A tryptophan, with its broad indole ring, was the most distinctive residue at the binding site on this target, an ArdB family antirestriction protein from Yersinia. It lay on a mostly helical surface that extended to the aspartate ending the chain.

The target sequence was: MTNLANNIQTASTVTAIKVPNYQRMDIFPLLFGARHIKGEALIYGHMRKFCTAYNGGHWVIFRLSNGGAYLRPDMETARMGVTSNYFDAEISGDAAGIIVTLYALNVLMWEASGNDNEVLLQRLTNNYDWLKDYASEHSERGFIYRAID

The starting binder, a nanobody, was: QVQLVETGGGLVQAGGSLRLSCAASGRTSIIKTYAWFRQAPGTEREFVALIGELGGTKYADSVKGRFVISRDNDKNMAYLQMNSLKSEDTAIYYCGAGPIIGGSSLEEPKMYRYWGQGTQVTVSS

The predicted pose of the binder on its target:
């Protein structure tokens, strides 16, 4: 019997593709709608809040095969703390990017729900859920889940 | 957008149990957190319990070990199982829901966008 089951078990149902620099301005409106300037700032702001070692740098954008997107800081690892969740761990920059993208989306969901902006709220919720689905198969899903729940 | 309806309140003897239900309808995909709050006459609305989308829970100290919050995402329901009830548990119980995640500030009523009209729980001694 061939080892097809092992190949299937290691394959992700959602894939991530790096977005080339010339397409970056297309991704922020897709991710955050009309609130994309604040959305981007919220990503960086949460990274500063959760990671005291973070001091800026280039971020890479990923598109997800399910329709989502997220940003990854140019860091191999990050010591991330979310005090309200009693979360404090050394994680990959990729996991850190997923976490702060989820928090940015969530802040904007809160604001949109208060402003009766149903179209924007649906876009943000879809992007949140698409990224959470990608995170469910991530090798660090336990850390990501602890950080956002 | 989202409507919440509480059921399951009533009169119960001290030491008894009640199960409250919160049915959500409308745009329920935006709900990341459910919470129960309660309000007795002459007091402010008080946090009881919350549950996140991924199953994380938090309880007020006064109900820990006696109350259990749960949710059924497929049915868009949240529940509060209340055991070992005391006269001090007498209150109107409100279900709150909203998109916000994380943070100790989730114990504050202002962090919830949607509310039910409440269900009365009366514990007789």
């Amino acid at each position: 019997m061939t080892n097809l089951a092992n190949n299937i078990q290691t394959a992700s149902t959602v894939t991530a593709i790096k977005v080339p620099n010339y397409q970056r301005m297309d991704i922020f409106p897709l991710l955050f709608g009309a609130r994309h300037i604040k959305g981007e700032a919220l990503i960086y702001g949460h990274m500063r809040k959760f990671c005291t070692a973070y001091n800026g740098g280039h971020w890479v954008i990923f598109r997800l095969s399910n329709g989502g997107a997220y940003l990854r800081p140019d860091m191999e690892t990050a010591r991330m703390g979310v005090t309200s969740n009693y979360f404090d761990a050394e994680i990959s920059g990729d996991a850190a990017g997923i976490i702060v993208t989820l928090y940015a989306l969530n802040v904007l969901m809160w604001e949109a729900s208060g402003n009766d902006n149903e179209v924007l709220l649906q876009r943000l919720t879809n992007n949140y859920d698409w990224l959470k689905d990608y995170a469910s198969e991530h090798s660090e899903r336990g850390f990501i889940y602890r950080a956002i729940d | 957008q989202v409507q919440l309806v509480e059921t399951g309140g009533g009169l119960v003897q001290a030491g008894g149990s009640l199960r409250l239900s919160c049915a959500a309808s409308g745009r329920t995909s935006i709900i990341k957190t459910y919470a129960w709050f309660r309000q007795a006459p002459g007091t402010e609305r008080e946090f009881v319990a919350l549950i996140g989308e991924l199953g994380g829970t938090k309880y007020a100290d006064s109900v820990k070990g006696r109350f259990v919050i749960s949710r059924d995402n497929d049915k868009n329901m949240a529940y509060l199982q209340m055991n070992s009830l005391k006269s001090e548990d007498t209150a109107i119980y409100y279900c709150g829901a909203g998109p916000i995640i994380g943070g100790s500030s989730l114990e504050e009523p202002k962090m919830y966008r949607y509310w039910g009209q409440g269900t009365q729980v009366t514990v007789s001694s």

All structures and binding effects described here were predicted by computation, not measured. Residues are numbered sequentially along each chain, not by an antibody scheme.

In the starting model, the binder's CDR3 lay against that tryptophan, W110, and CDR2 met the target's terminal D149. CDR1 faced the target helix carrying E118, L121 and D129. Each mutant was made from, and compared with, the best design so far, called the incumbent.

The substitution R27Q was predicted to be neutral and was not kept. In CDR1, arginine had formed a salt bridge with target E118 and hydrogen bonds to the E118 backbone and Q122. Glutamine only grazed these residues, so their bonds apparently added little, as is common where water competes for polar groups.

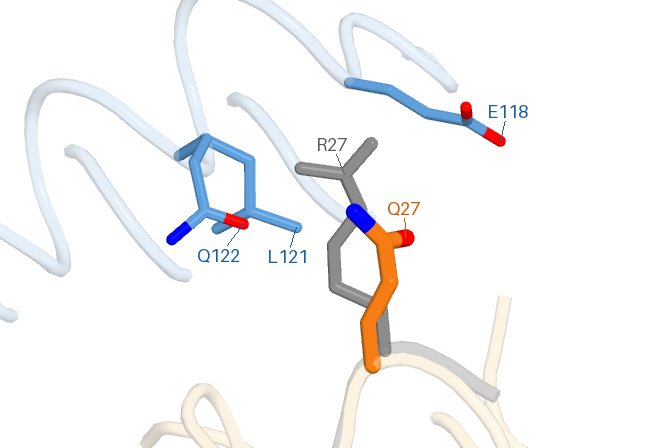
R27Q is shown with the old side chain gray, the new one orange, and target E118, L121 and Q122 blue. Here and below, any dashes link polar atoms that lie close in one sampled model; some don't hold up in repeat predictions, and the text doesn't count them.

With L54F, in CDR2, computed binding went up. Leucine had rested against target Y145, I148 and D149. Phenylalanine kept these contacts, reached target K132 and added a backbone hydrogen bond to D149, while the backbone of binder G102 gained bonds to target S84 and I148. The larger, flat ring probably covered this patch better. This mutant became the incumbent.

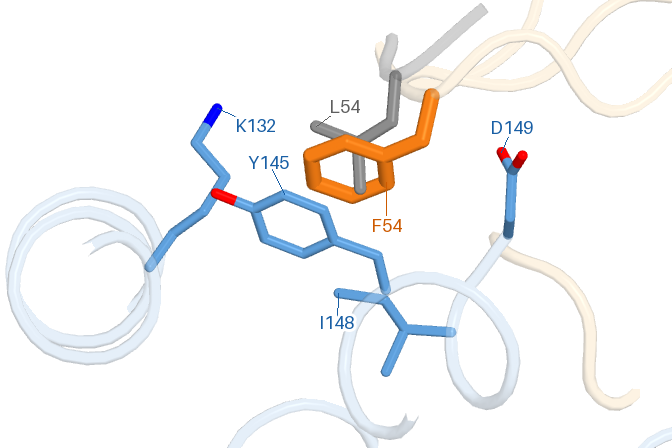
L54F is shown with target K132, Y145, I148 and D149.

For R27K/I101L/G102D, predicted binding was far weaker. Lysine preserved the salt bridge to target E118, but CDR3 was rearranged. Binder residue 101 left its seat among target Y103, N106, Y128 and I148, and the new aspartate engaged target H46, K49, F50 and Y103. A new salt bridge to K49 apparently could not repay the displacement, although no single substitution could be blamed.

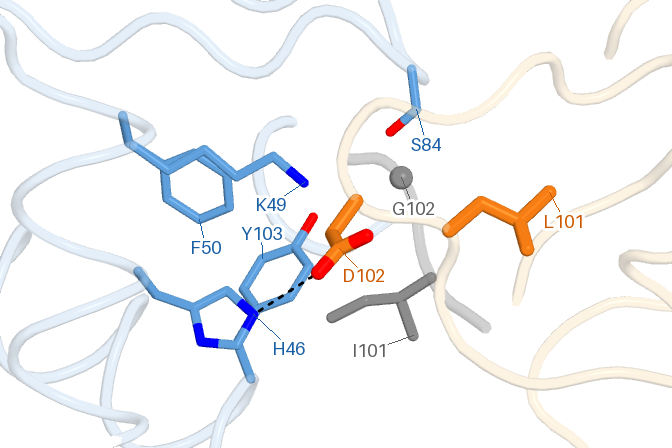
G102D and I101L are shown with target H46, K49, F50, S84 and Y103, the old binder laid onto the new pose.

S29D/G55S/I100V left computed binding about level, and the incumbent stood. The CDR1 aspartate hydrogen-bonded to target Q122 but sat near the like charge of D129. Binder residue 55 lost its backbone bond to target D149, while valine met W110 as isoleucine had. Gains and losses may have cancelled.

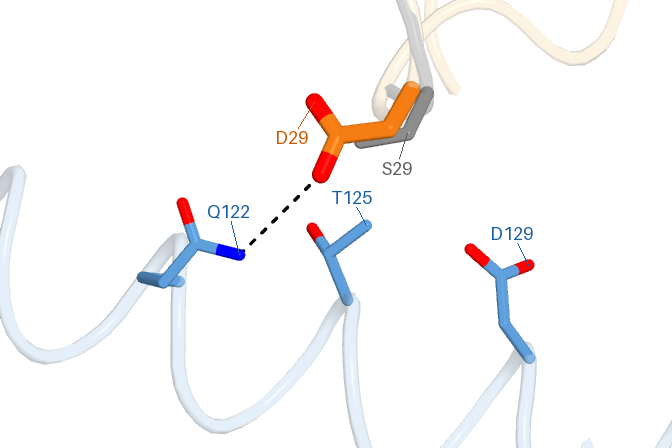
S29D is shown with target Q122, T125 and D129.

Computed binding went down sharply with F54N/P99T/R113S. In the incumbent, F54 had covered the target's C-terminal patch, P99 had touched target M109 and W110, and R113 had hydrogen-bonded to target S113 and the W110 backbone. The mutant could not be placed reliably, so its contacts were unknown. Putting small polar residues at all three positions plausibly removed too much packing.

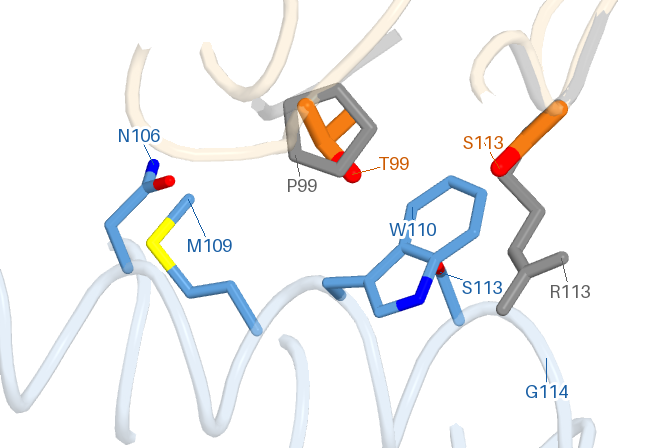
P99T and R113S are shown on the earlier design's pose, with target N106, M109, W110, S113 and G114.

F54Y/G56L/I101L was predicted to be deleterious. Tyrosine hydrogen-bonded to target K132, L56 reached target N85 and Y86, and L101 kept the partners of isoleucine. In CDR1, however, I30 lost its packing against target L121 and T125, and K32 lost its salt bridge to target D129. Added contacts in one loop thus came with losses in another.

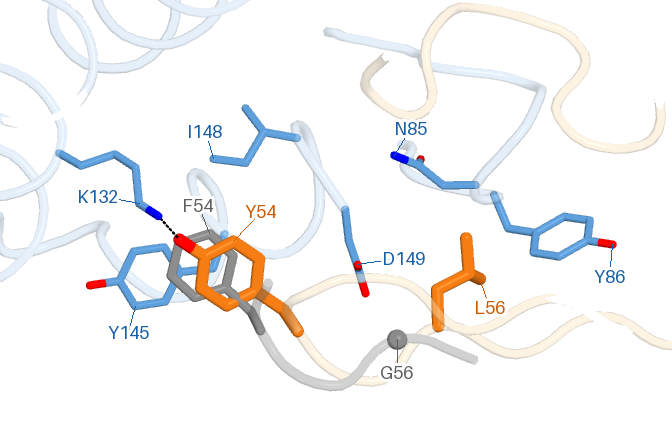
F54Y and G56L are shown with target N85, Y86, K132, Y145, I148 and D149.

The mutant R27Q/E53Y/F54K had much weaker predicted binding. No dependable model of its complex emerged. Since R27Q alone had been tolerated, suspicion fell on CDR2, where the salt bridge from E53 to target K132 was removed and a positive charge replaced the phenyl ring beside that same lysine.

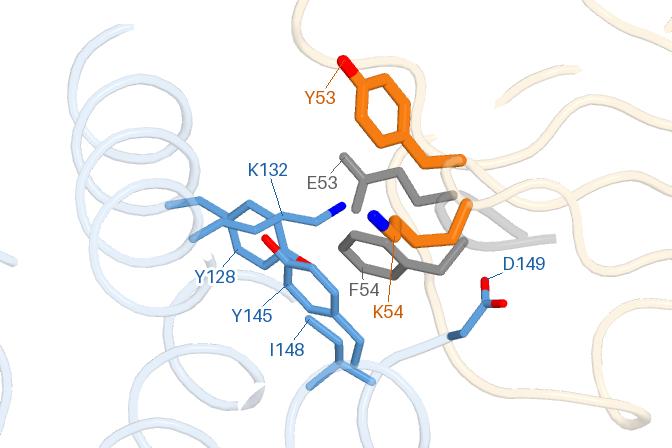
F54K and E53Y are shown with target Y128, K132, Y145, I148 and D149.

G52K/P99I/I100L was predicted to be beneficial. Lysine lay against target D149, which glycine had scarcely reached. I99 and L100 both met target W110, and residue 99 kept its backbone bond to target N106. CDR1 adjusted too: S29 gained a hydrogen bond to target D129 as K32 lost its salt bridge there, and I30 traded target T125 for M109. A positive charge near the acidic terminus may have helped, as may freeing CDR3 from proline, but the effects were not separated. All three substitutions passed into the new incumbent.

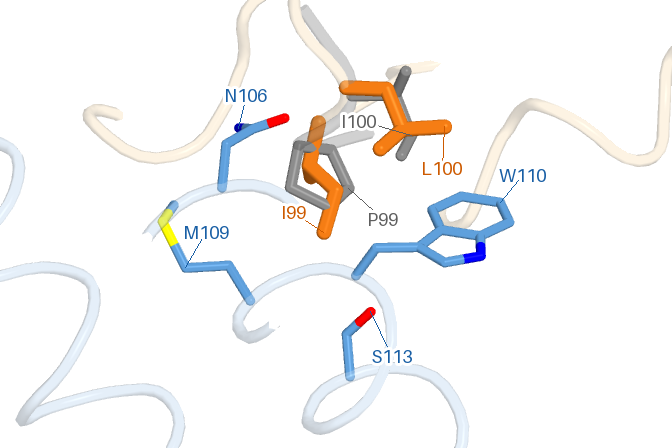
P99I and I100L are shown with target N106, M109, W110 and S113.

With K32V, computed binding went down. This CDR1 lysine had leaned on target Y128, despite the like charge of target K132 nearby. Valine removed that repulsion but hardly reached the ring, suggesting that the long hydrocarbon stem of lysine was worth more than its charge cost.

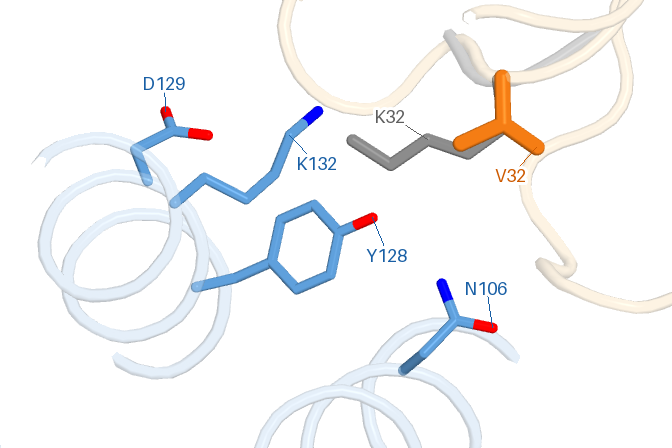
K32V is shown with target N106, Y128, D129 and K132.

K32R/G102S/S104D was predicted to be strongly deleterious. Arginine kept the contact with target Y128 and formed a salt bridge with D129, and the new aspartate touched target S84. Binder residue 102, however, lost its backbone bonds to target S84 and D149 and made no lasting contact. This loosening of CDR3 may have outweighed the new ion pair.

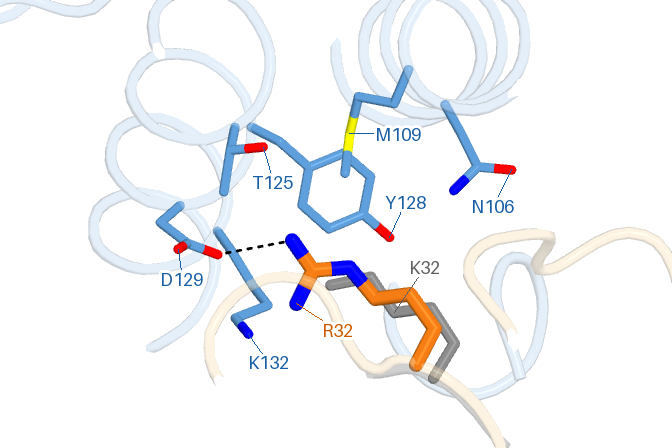
K32R is shown with target residues including Y128, D129 and K132.

Predicted binding was weaker for I30F. Isoleucine had fitted against target M109 and L121, whereas the ring lay on L121 and T125. Neighbouring binder residues also lost contacts, R27 with target L121 and S29 with D129, so the extra bulk probably pushed CDR1 out of position.

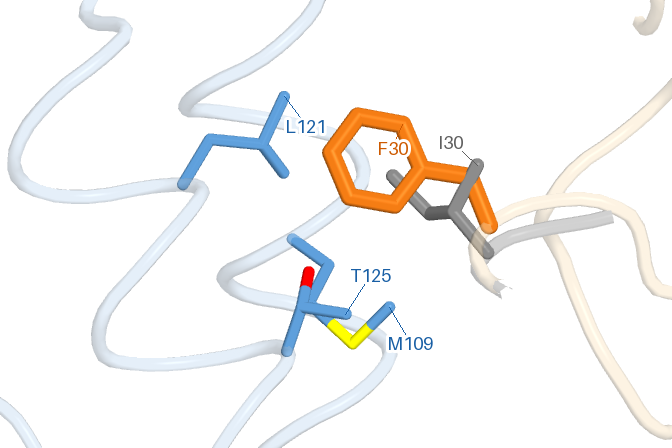
I30F is shown with target M109, L121 and T125.

The reversion L100I made no appreciable difference to computed binding, and leucine was retained. Both isomers rested on target W110. The earlier predicted gain from G52K/P99I/I100L therefore probably owed more to the other two substitutions.

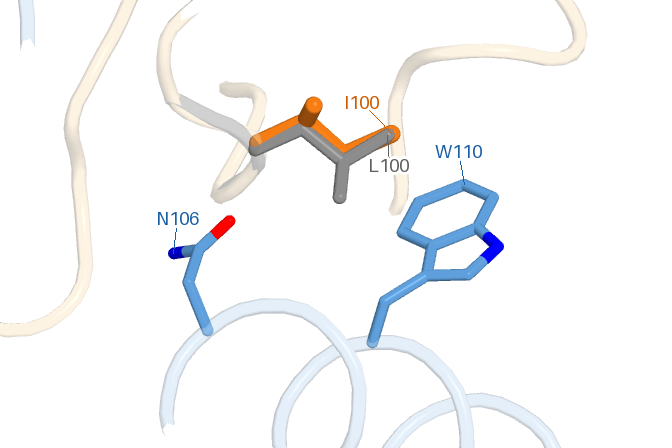
L100I is shown with target N106 and W110.

Computed binding went down for I99V/I101V/R113K. V99 still met target W110, but V101 fell short of target Y128 and I148. Lysine lost the packing that arginine had made against W110, along with the hydrogen bonds to its backbone and to target S113. A flat guanidinium group can pack and donate several bonds at once, which an amine does less well, though the shortened aliphatic side chains may also have contributed.

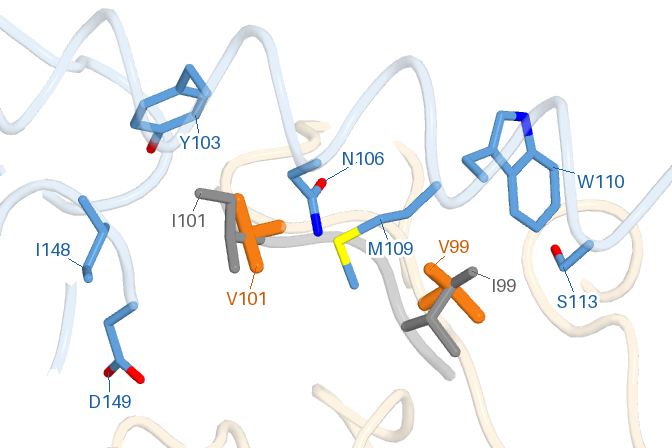
I101V and I99V are shown with target residues including Y103, N106, W110 and I148.

F54L/G102S/G103E gave weaker predicted binding. Leucine lost the ring's contact with target I148, in keeping with the earlier preference for phenylalanine. Serine hydrogen-bonded to target S84, N85 and Y103 but gave up the backbone pairing with D149, while glutamate only brushed S84. The added polar contacts apparently did not compensate.

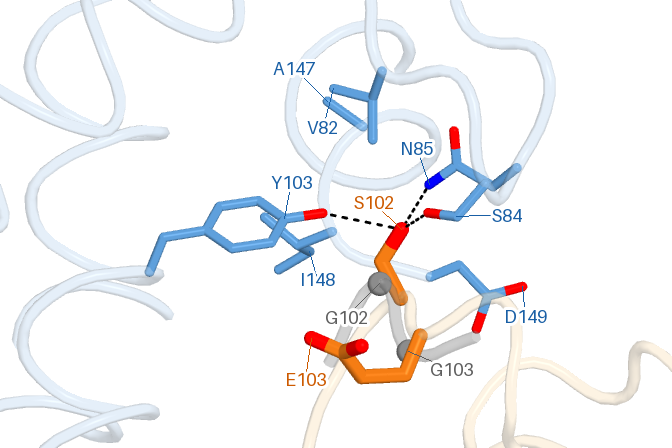
G102S and G103E are shown with target residues including S84, N85, Y103 and D149.

The combination F54M/R113K/Y114F was predicted to be deleterious. Methionine touched target K132 but missed I148, and lysine bonded to target S113 but again lost W110. Binder residue 114 was peripheral with either ring, which made the first two substitutions the likelier causes.

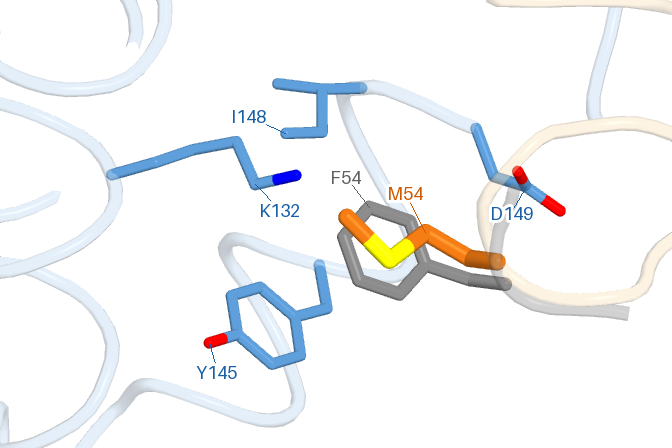
F54M is shown with target K132, Y145, I148 and D149.

On its own, I101V was predicted to be neutral and was not adopted. Valine lost target Y128 but kept Y103, N106 and I148, as well as the backbone bond to N106. This suggested that the cost of I99V/I101V/R113K had come from the other substitutions or from their combination.

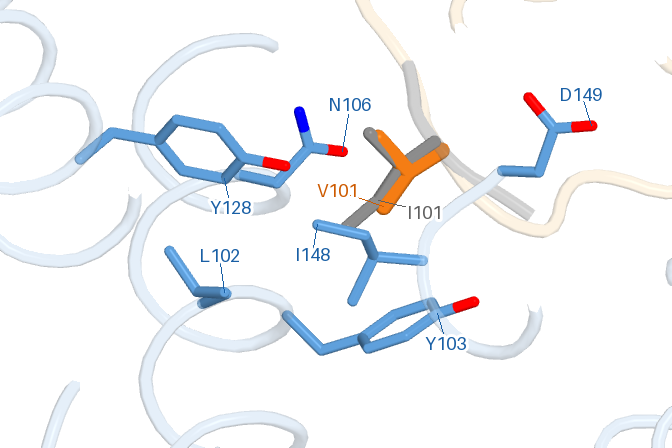
I101V is shown with target residues including Y103, N106, Y128 and I148.

With I101L alone, predicted binding was weaker. Leucine met the same target residues as isoleucine, so its own contacts did not explain the result, although the backbone bond to target S84 moved from binder G102 to G103. Isoleucine and valine both branch at the beta carbon, and that shape may have held the loop in a way leucine could not.

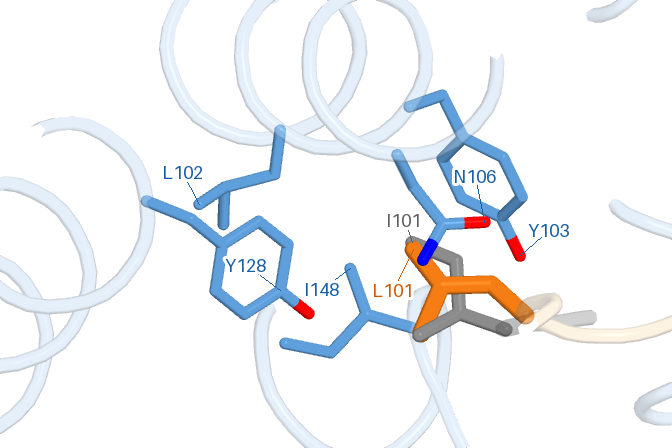
I101L is shown with target L102, Y103, N106, Y128 and I148.

G102S by itself sent computed binding down. Serine hydrogen-bonded to target S84 and touched Y103, but the backbone bonds that glycine had made to S84 and D149 disappeared. Every replacement of this glycine had broken its backbone pairing with the target's C-terminal end, suggesting that a side chain hindered the close approach or the conformation required.

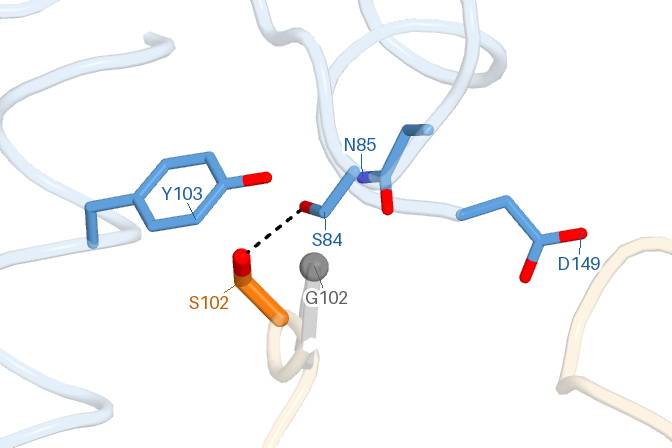
G102S is shown with target S84, N85, Y103 and D149.

The best design overall carried G52K/L54F/P99I/I100L. Its predicted binding was far stronger than that of the starting nanobody, and its interface was modelled with confidence.

Its sequence was: QVQLVETGGGLVQAGGSLRLSCAASGRTSIIKTYAWFRQAPGTEREFVALIKEFGGTKYADSVKGRFVISRDNDKNMAYLQMNSLKSEDTAIYYCGAGILIGGSSLEEPKMYRYWGQGTQVTVSS

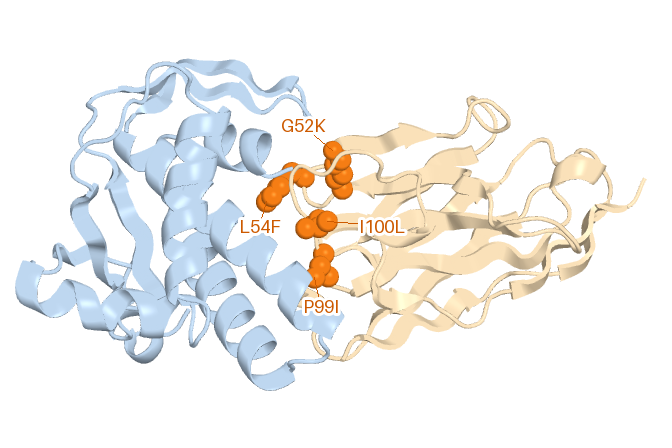
The final complex is shown with the target pale blue, the binder pale orange, and side chains that differ from the start as orange spheres.

Taken together, the predictions favored a binder that combined well-fitted hydrophobic side chains with backbone hydrogen bonds to target S84, N106 and D149. In CDR2 they favored phenylalanine at 54, over target Y145 and I148. In CDR3 they favored a beta-branched aliphatic residue at 101, followed by glycine at 102. Target W110 was best served by aliphatic residues at binder positions 99 and 100, with either leucine or isoleucine at the latter, and probably by arginine at 113, which was only ever replaced alongside other residues. Binder K52 and I99 were likewise supported only as part of a group. In CDR1, the models preferred isoleucine at 30 and the long lysine at 32, while the charge at 27 was dispensable.

The changes to avoid in the binder, according to the predictions, were leucine at 101, a side chain at 102, phenylalanine at 30, valine at 32 and loss of the ring at 54. New salt bridges and side-chain hydrogen bonds were a poor guide to computed binding when they came at the expense of packing or backbone pairing.